The target is the flagellar protein FliT from Clostridium.

Target sequence: MNTLKEYLDNYKNITIDLINNLYCDNLDNIDEFMQKRQNILDDLGHLNSSKKEFNSISNEIELAAIEKRLKDVMIEKKEKLRIEMEKISLSRNANNTYNKNLYGKACVFSKKI

Starting binder sequence: SVAAESRRLLDVLIDLIRELYPDGDELIAEFRRAYQADPESMRDYYRDLVNELPDAVIEKRFPGGALESLDAYLAEWDGPGGSPLARLLAADD

Computed backbone of the complex, before any changes:
């Protein structure tokens, strides 16, 4: 059985690990990290701890700032991925005079000399 | 060899098409036909396509689709309760 402090420290550490994996483009475990975080939040919802104690520890370890940093990193990574997908679409459109499109029935090779 | 490089680049493009376009088999066949007709002439074309999308190919090889996951989590966080932590802190009423 873990104390409130141990749960909150684990939540913070898992969140920092996820942030670091996002920075390193290690994206295959995002759902696993989020599930680990949610499991801790579910356990916290079952504790008989006071809201004052929760807030005191959360403020001490700056948990809200870490959570906001995760959101900001996720937004940044999402926009990076969206930009990469748009580059695929734009590359196909820029070659439209001799490329039909990447997912059409024809792929134009004559744009190479 | 140039032909071997073209094949590696083709394999990356095929993986991308399968991840992005579930009905992409015909496009894959077109890329394969082009490769078989003239492998060495396709290197620069495939390289340019891959260089535009190297991160996208890597991320599409990950289970669960990283873009879809990030979209879903952020949409939940933009909901009325905010982040999962903010919802827990607010739930005392």
């Amino acid at each position: 059985m873990n104390t409130l402090k141990e749960y909150l420290d684990n939540y913070k550490n898992i969140t920092i690990d996820l942030i670091n994996n996002l920075y390193c483009d290690n994206l295959d475990n995002i759902d696993e990290f989020m599930q680990k975080r949610q499991n801790i939040l579910d356990d916290l919802g079952h504790l008989n701890s006071s809201k004052k104690e929760f807030n005191s520890i959360s403020n001490e370890i700056e948990l809200a700032a870490i959570e906001k940093r995760l959101k900001d990193v996720m937004i940044e990574k999402k926009e990076k991925l969206r930009i990469e997908m748009e580059k695929i679409s734009l590359s196909r459109n820029a070659n439209n005079t001799y490329n039909k499109n990447l997912y059409g029935k024809a792929c134009v090779f004559s744009k190479k000399i | 060899s140039v032909a071997a490089e073209s094949r590696r680049l083709l394999d990356v493009l095929i993986d991308l098409i399968r991840e992005l376009y579930p009905d992409g088999d015909e496009l894959i066949a077109e890329f394969r036909r082009a490769y078989q007709a003239d492998p060495e002439s396709m290197r620069d074309y495939y390289r340019d396509l891959v260089n535009e999308l190297p991160d996208a190919v890597i991320e599409k090889r990950f289970p669960g689709g990283a873009l879809e996951s990030l979209d879903a989590y952020l949409a939940e966080w933009d909901g009325p309760g905010g982040s999962p932590l903010a919802r827990l802190l607010a739930a005392d009423d």

Nothing here has been measured; all structures and outcomes are computed predictions.

Problem: Each step mutates the best design so far, called the reference. Is the effect of E59D on the starting binder's predicted affinity positive, negative or null?

Solution: Null, so the reference stays. Neither acid at this helix 4 position makes lasting contact with the target, although the binder shifts and loses packing on target Y103.

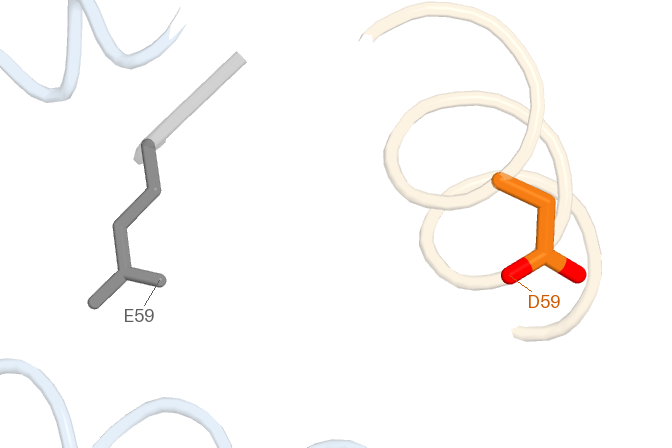
E59D, with the old side chain gray and the new one orange; target residues, blue in close-ups, are too distant to appear here. Dashes in these pictures mark polar contacts in a single prediction; only those that persist from model to model count as bonds in the text.

Problem: True or false: R47Y is predicted to bind less tightly than the reference.

Solution: False; it is predicted to bind more tightly and becomes the reference. The helix 3 arginine had no stable partner. In a shifted pose, tyrosine hydrogen-bonds to target E84 and lies against K87 and I88. A ring with a polar tip probably suits this mix of charged and greasy surface.

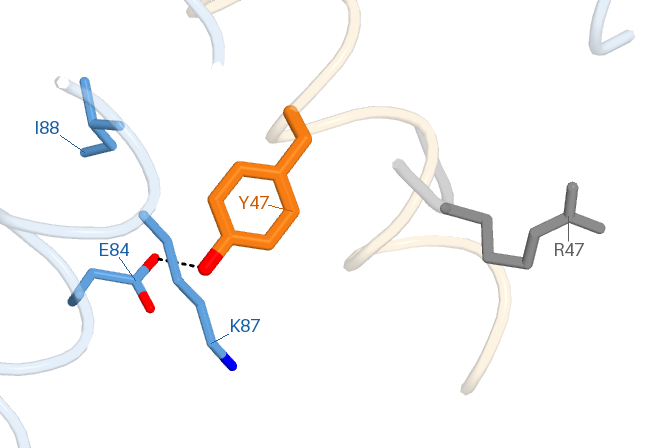
R47Y beside target E84, K87 and I88.

Problem: Is the F62Y version expected to be a better binder?

Solution: No, it is predicted to be on par and is not kept. As the pose moves, this loop residue trades target I88 for L27 and L81, while binder N51 loses its hydrogen bond to target S91. Gains and losses may cancel.

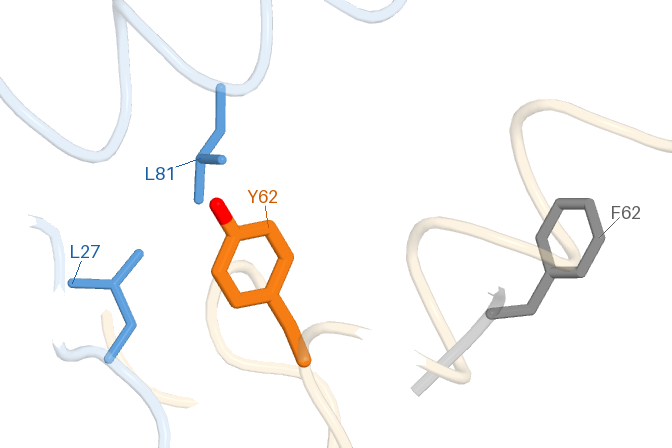
F62Y beside target L27 and L81.

Problem: Should N51H, L53S and D78G together be expected to worsen binding?

Solution: Yes, predicted binding is worse. In the reference, binder N51 (helix 3) hydrogen-bonds to target S91, binder L53 (loop) makes a backbone hydrogen bond with target R92, and binder D78 (helix 5) pairs with target K71. The discarded variant cannot be placed reliably, and no single mutation can be blamed.

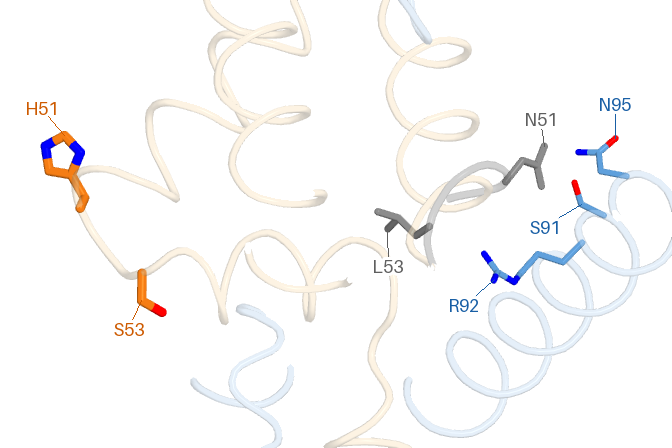
N51H and L53S near target S91, R92 and N95.

Problem: Predict the effect of Y73A on complex formation.

Solution: It is predicted to be about unchanged, so tyrosine stays. At this helix 5 position, alanine still touches target M34 and M74 but gives up I30 and the hydrogen bond to D31. Binder S69 now meets target I30, perhaps compensating.

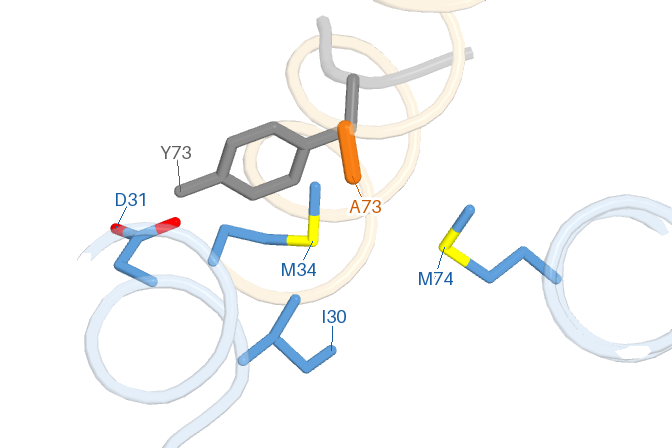
Y73A with target I30, D31, M34 and M74.

Problem: Would Y73W be preferred over the reference for engaging the target?

Solution: No; neither is predicted to bind better, and the reference stands. Tryptophan keeps the hydrogen bond to target D31 and contact with M34, but loses I30 and M74. Since alanine also fits, size seems to matter little here.

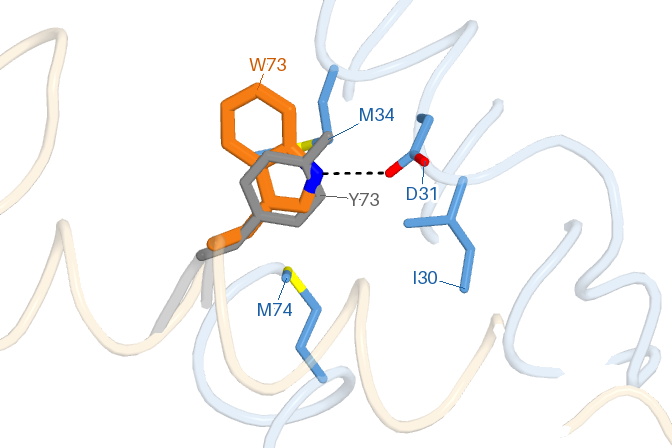
Y73W with target I30, D31, M34 and M74.

Problem: Is the predicted effect of S83Y on affinity positive, negative or null?

Solution: Negative, so serine stays. This small loop residue rests against target E67, and with tyrosine no dependable binding arrangement emerges. The ring may be too bulky for the approach to helix 6.

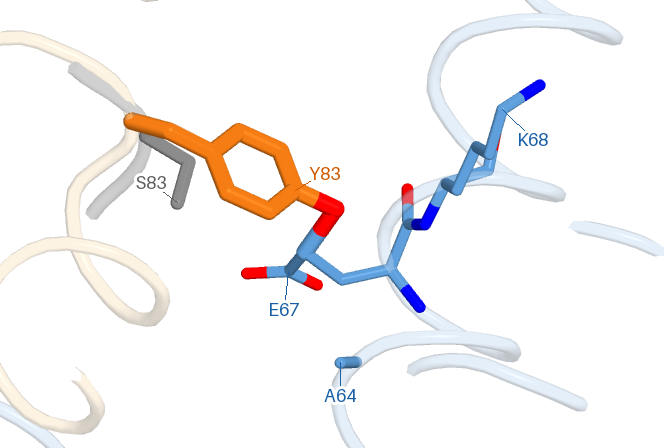
S83Y near target A64, E67 and K68.

Problem: True or false: D71E is predicted to loosen binding.

Solution: False; predicted binding is roughly equal, and the mutation is dropped. The helix 5 aspartate forms a salt bridge with target K78. The longer glutamate leans on that lysine and reaches target R82 instead, apparently an even exchange.

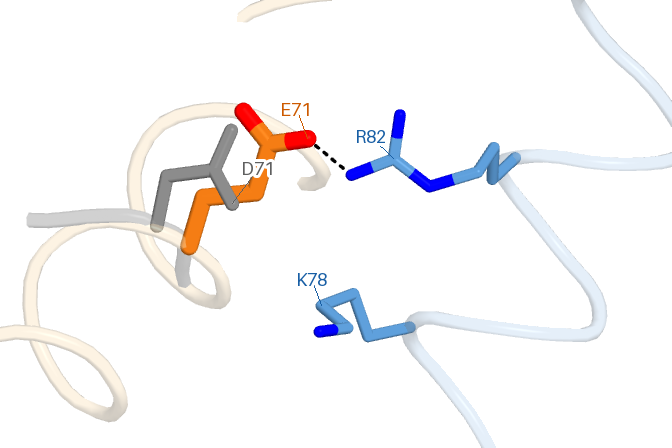
D71E with target K78 and R82.

Problem: Is a version with L49V, P54W and L74Y likely to be a better binder?

Solution: No, it is predicted to be poorer and is set aside. Binder L49 (helix 3) contacted target F109, binder P54 (loop) grazed target R92, and binder L74 (helix 5) nestled among target M74, I75 and K78. Crowding by the new rings is plausible, but the variant's placement is uncertain and the effects cannot be separated.

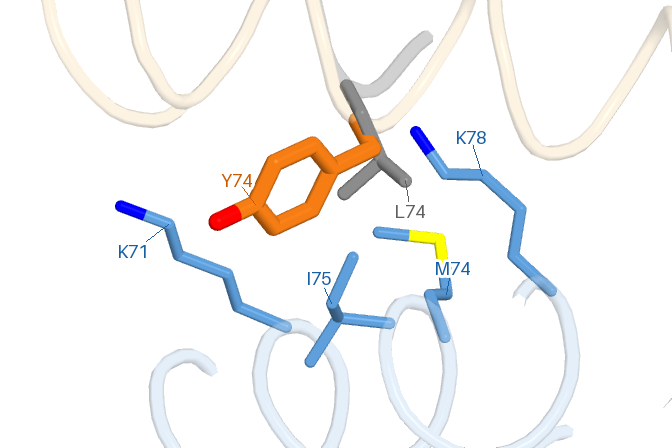
L74Y near target K71, M74, I75 and K78.

Problem: Should I58Q be expected to bind worse than the reference?

Solution: No, about the same is predicted, so isoleucine stays. This helix 4 residue only brushed target I88 and R92. Glutamine hydrogen-bonds to that arginine, but binder L53 and D55 lose their links to it, which may offset the gain.

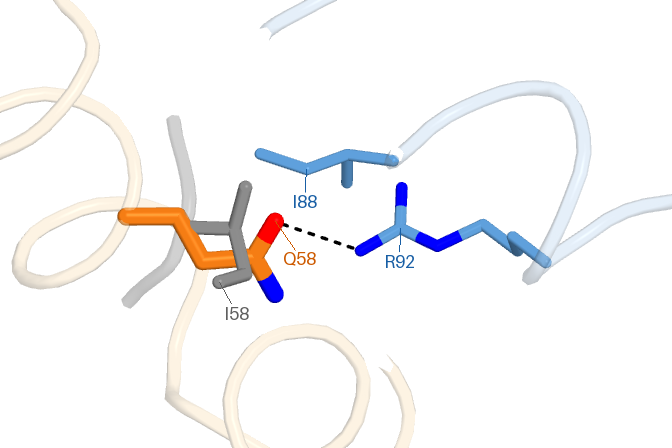
I58Q beside target I88 and R92.

Problem: Predict how Y21E, V50E and P84Y together affect complex formation.

Solution: It is predicted to be disfavoured, and none is kept. Binder Y21 (loop) skimmed target K105, and binder P84 (helix 6) lightly met target Y11, R37, L41 and E67. Binder V50 (helix 3) sat against target I88, with a backbone hydrogen bond to R92. Burying a charge there could be costly, but without a trustworthy pose or separate tests, that remains a guess.

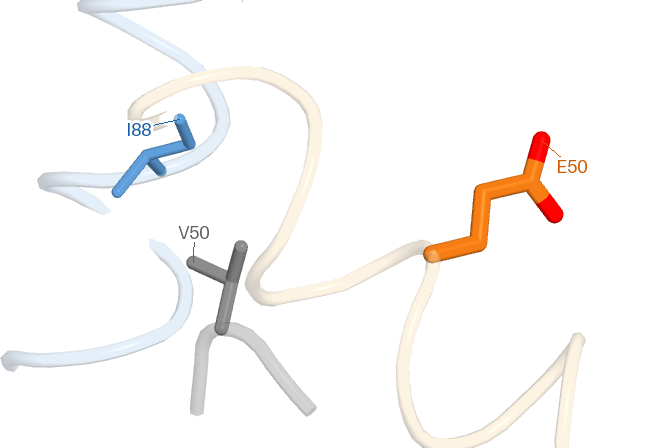
V50E near target I88.

Problem: Would L70E be preferred over the reference?

Solution: No, the reference is predicted to bind far better and stays. Its helix 5 leucine fits among target I30, M74, K77 and K78, whereas the variant has no convincing docked arrangement. The lysines might seem to invite an acid, but their hydrocarbon stems probably help form a greasy pocket.

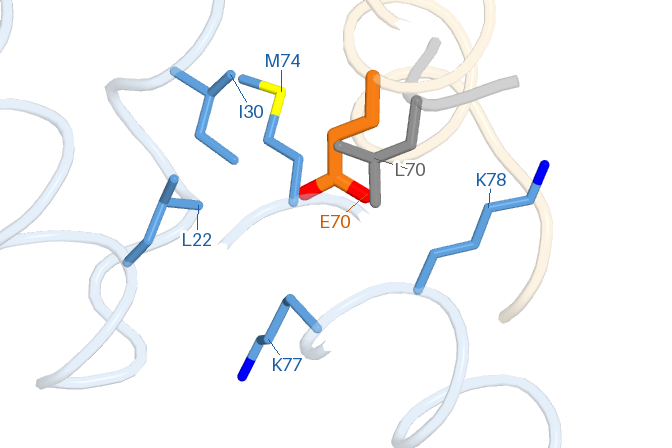
L70E with target L22, I30, M74, K77 and K78.

Problem: Is the combined effect of Y21D, E52F and L53E on predicted affinity positive, negative or null?

Solution: Null, so none is retained. Binder position 21 moves from target K105 to K112, binder position 52 (helix 3) trades packing on target V108 for glancing contacts, and binder position 53 lets go of target R92. A new salt bridge from binder R61 to target E84 may help balance this.

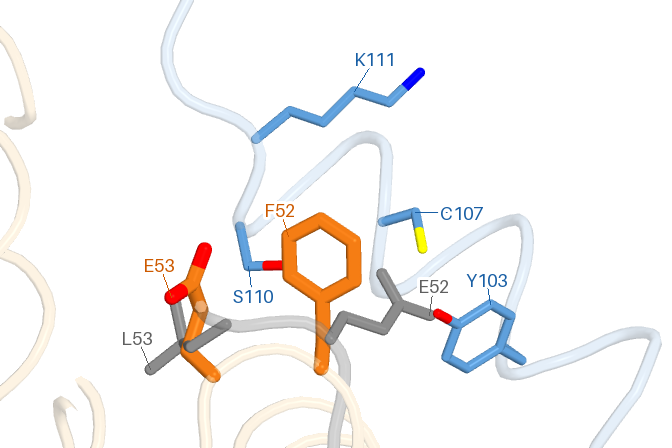
E52F and L53E near target Y103, C107, S110 and K111.

Problem: True or false: L53A is predicted to bind less tightly than the reference.

Solution: False; tighter binding is predicted, and it becomes the reference. Local contacts do not explain this, since alanine loses the backbone hydrogen bond to target R92 and only grazes it. The benefit may lie elsewhere: binder R61 gains a salt bridge with target D25, and binder F62 reaches target L81.

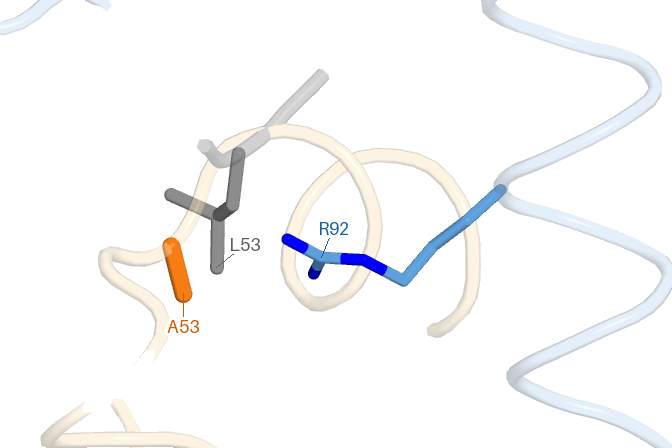
L53A beside target R92.

Problem: Is a version with F31A, Y46F and F62Y expected to be a better binder?

Solution: Yes, it is predicted to be far better, and all three mutations join the reference. Binder position 31 (helix 2) releases target F109. Binder position 46 (helix 3) swaps a hydrogen bond with target E84 for nonpolar contact with I88. Binder Y62 hydrogen-bonds to target D25 while covering L81, M85 and I88, and binder R8 (helix 1) now engages target Y23 and D25. F62Y alone was neutral on an earlier reference, so the credit belongs to the combination.

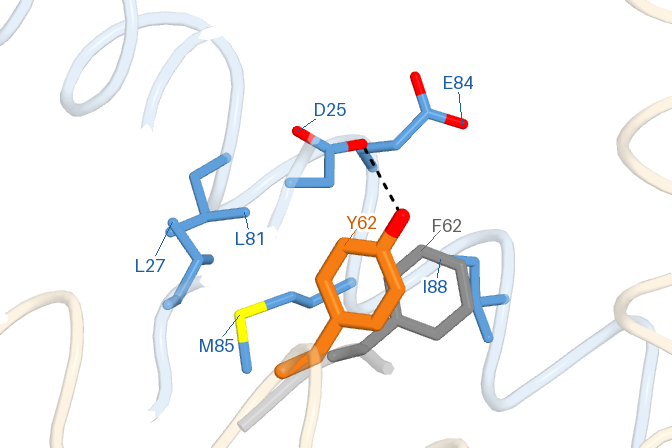
F62Y with target D25, L27, L81, E84, M85 and I88.

Problem: Should R8A, Y62F and D71N together be expected to worsen binding?

Solution: Yes, predicted binding is far worse, and the reference holds. The pose shifts, binder positions 8 and 62 both lose target D25, and binder N71 touches target K78 without a salt bridge. Each mutation removes a polar link, but their individual costs are unknown.

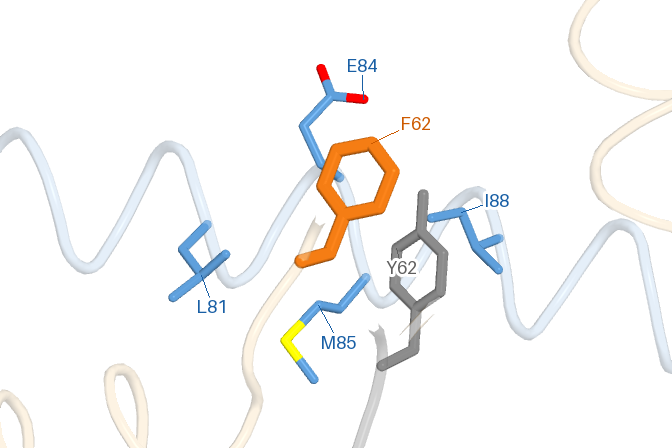
Y62F with target L81, E84, M85 and I88.

Problem: Predict the effect of A34Q, L67Y and W77F on complex formation.

Solution: It is predicted to be strongly disfavoured, so all are dropped. Binder position 34 (helix 2) stays off the interface. In binder helix 5, Y67 adds target K78 and M85 to L81 and R82, while binder F77 keeps tryptophan's partners. These contacts do not explain the decline, though binder R8 does detach from target Y23.

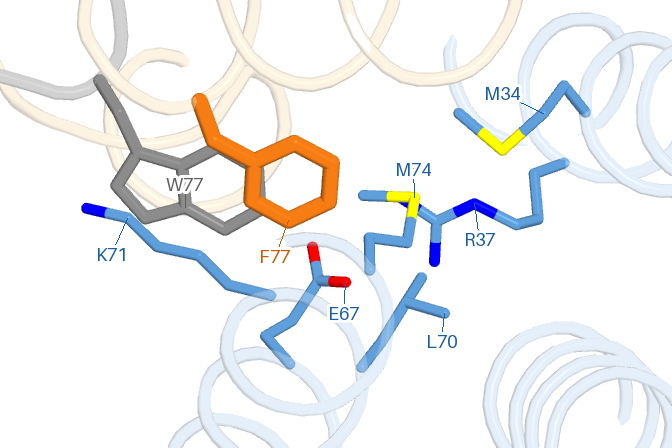
W77F with target M34, R37, E67, L70, K71 and M74.

Problem: Would L74W be preferred over the reference for engaging the target?

Solution: No, the reference is predicted to bind far better and remains. Tryptophan keeps target I75 but exchanges M74 and K78 for K71, and distant hydrogen bonds disappear. Together with the earlier variant containing L74Y, this suggests that aromatic rings fit poorly here.

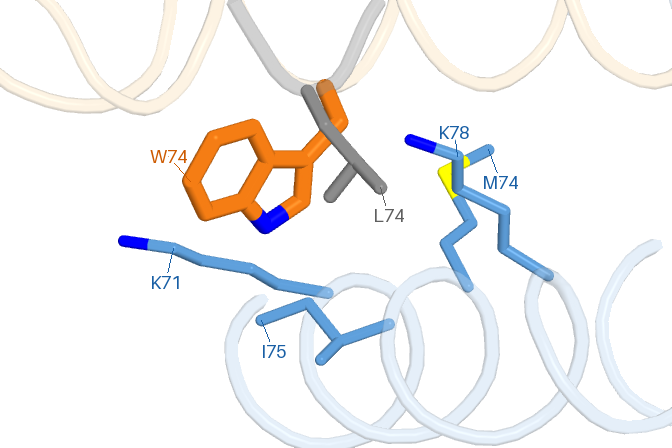
L74W with target K71, M74, I75 and K78.

Problem: Is the predicted effect of Y21D alone on affinity positive, negative or null?

Solution: Strongly negative, so tyrosine stays. Its ring now rests on target K105, whereas aspartate finds no lasting partner. The binder shifts, and its R8 leaves target Y23 and D25. Y21D was tolerated earlier alongside other mutations, when the ring only skimmed that lysine, so its cost seems to depend on context.

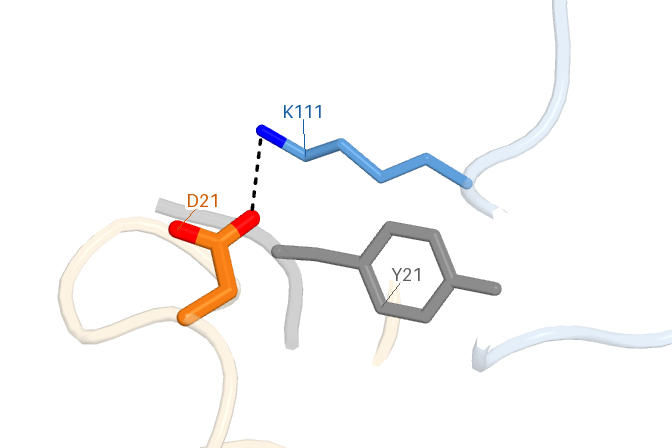
Y21D near target K111.

The best design carries F31A, Y46F, R47Y, L53A and F62Y, and is predicted to bind far better than the starting binder.

Final binder sequence: SVAAESRRLLDVLIDLIRELYPDGDELIAEARRAYQADPESMRDYFYDLVNEAPDAVIEKRYPGGALESLDAYLAEWDGPGGSPLARLLAADD

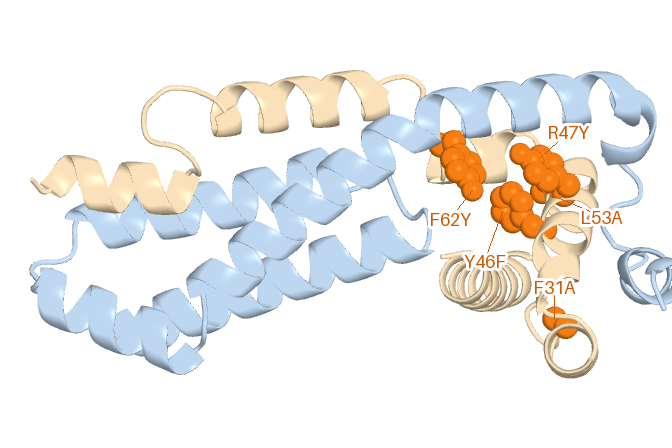
The final complex, with the target pale blue, the binder pale orange and the mutated side chains as orange spheres.

The predictions favour a nonpolar face on binder helix 5, especially leucines at 70 and 74 against the target patch around M74 and K78. Binder W77, L85 and L88 extend this packing toward target L70 and F54. Tyrosine at binder position 47 suits target E84 and I88, and alanine is preferred to leucine at 53. As a group, binder A31, F46 and Y62 are favoured, with binder Y62 and R8 offering a hydroxyl and a positive charge to target D25. In that setting, binder position 21 is best left as tyrosine.

Binder position 73 tolerates small or large side chains, and 59 and 71 accept either acid. The predictions argue against glutamate at binder position 70, bulky rings at 74 or 83, and aspartate at 21 in the final design.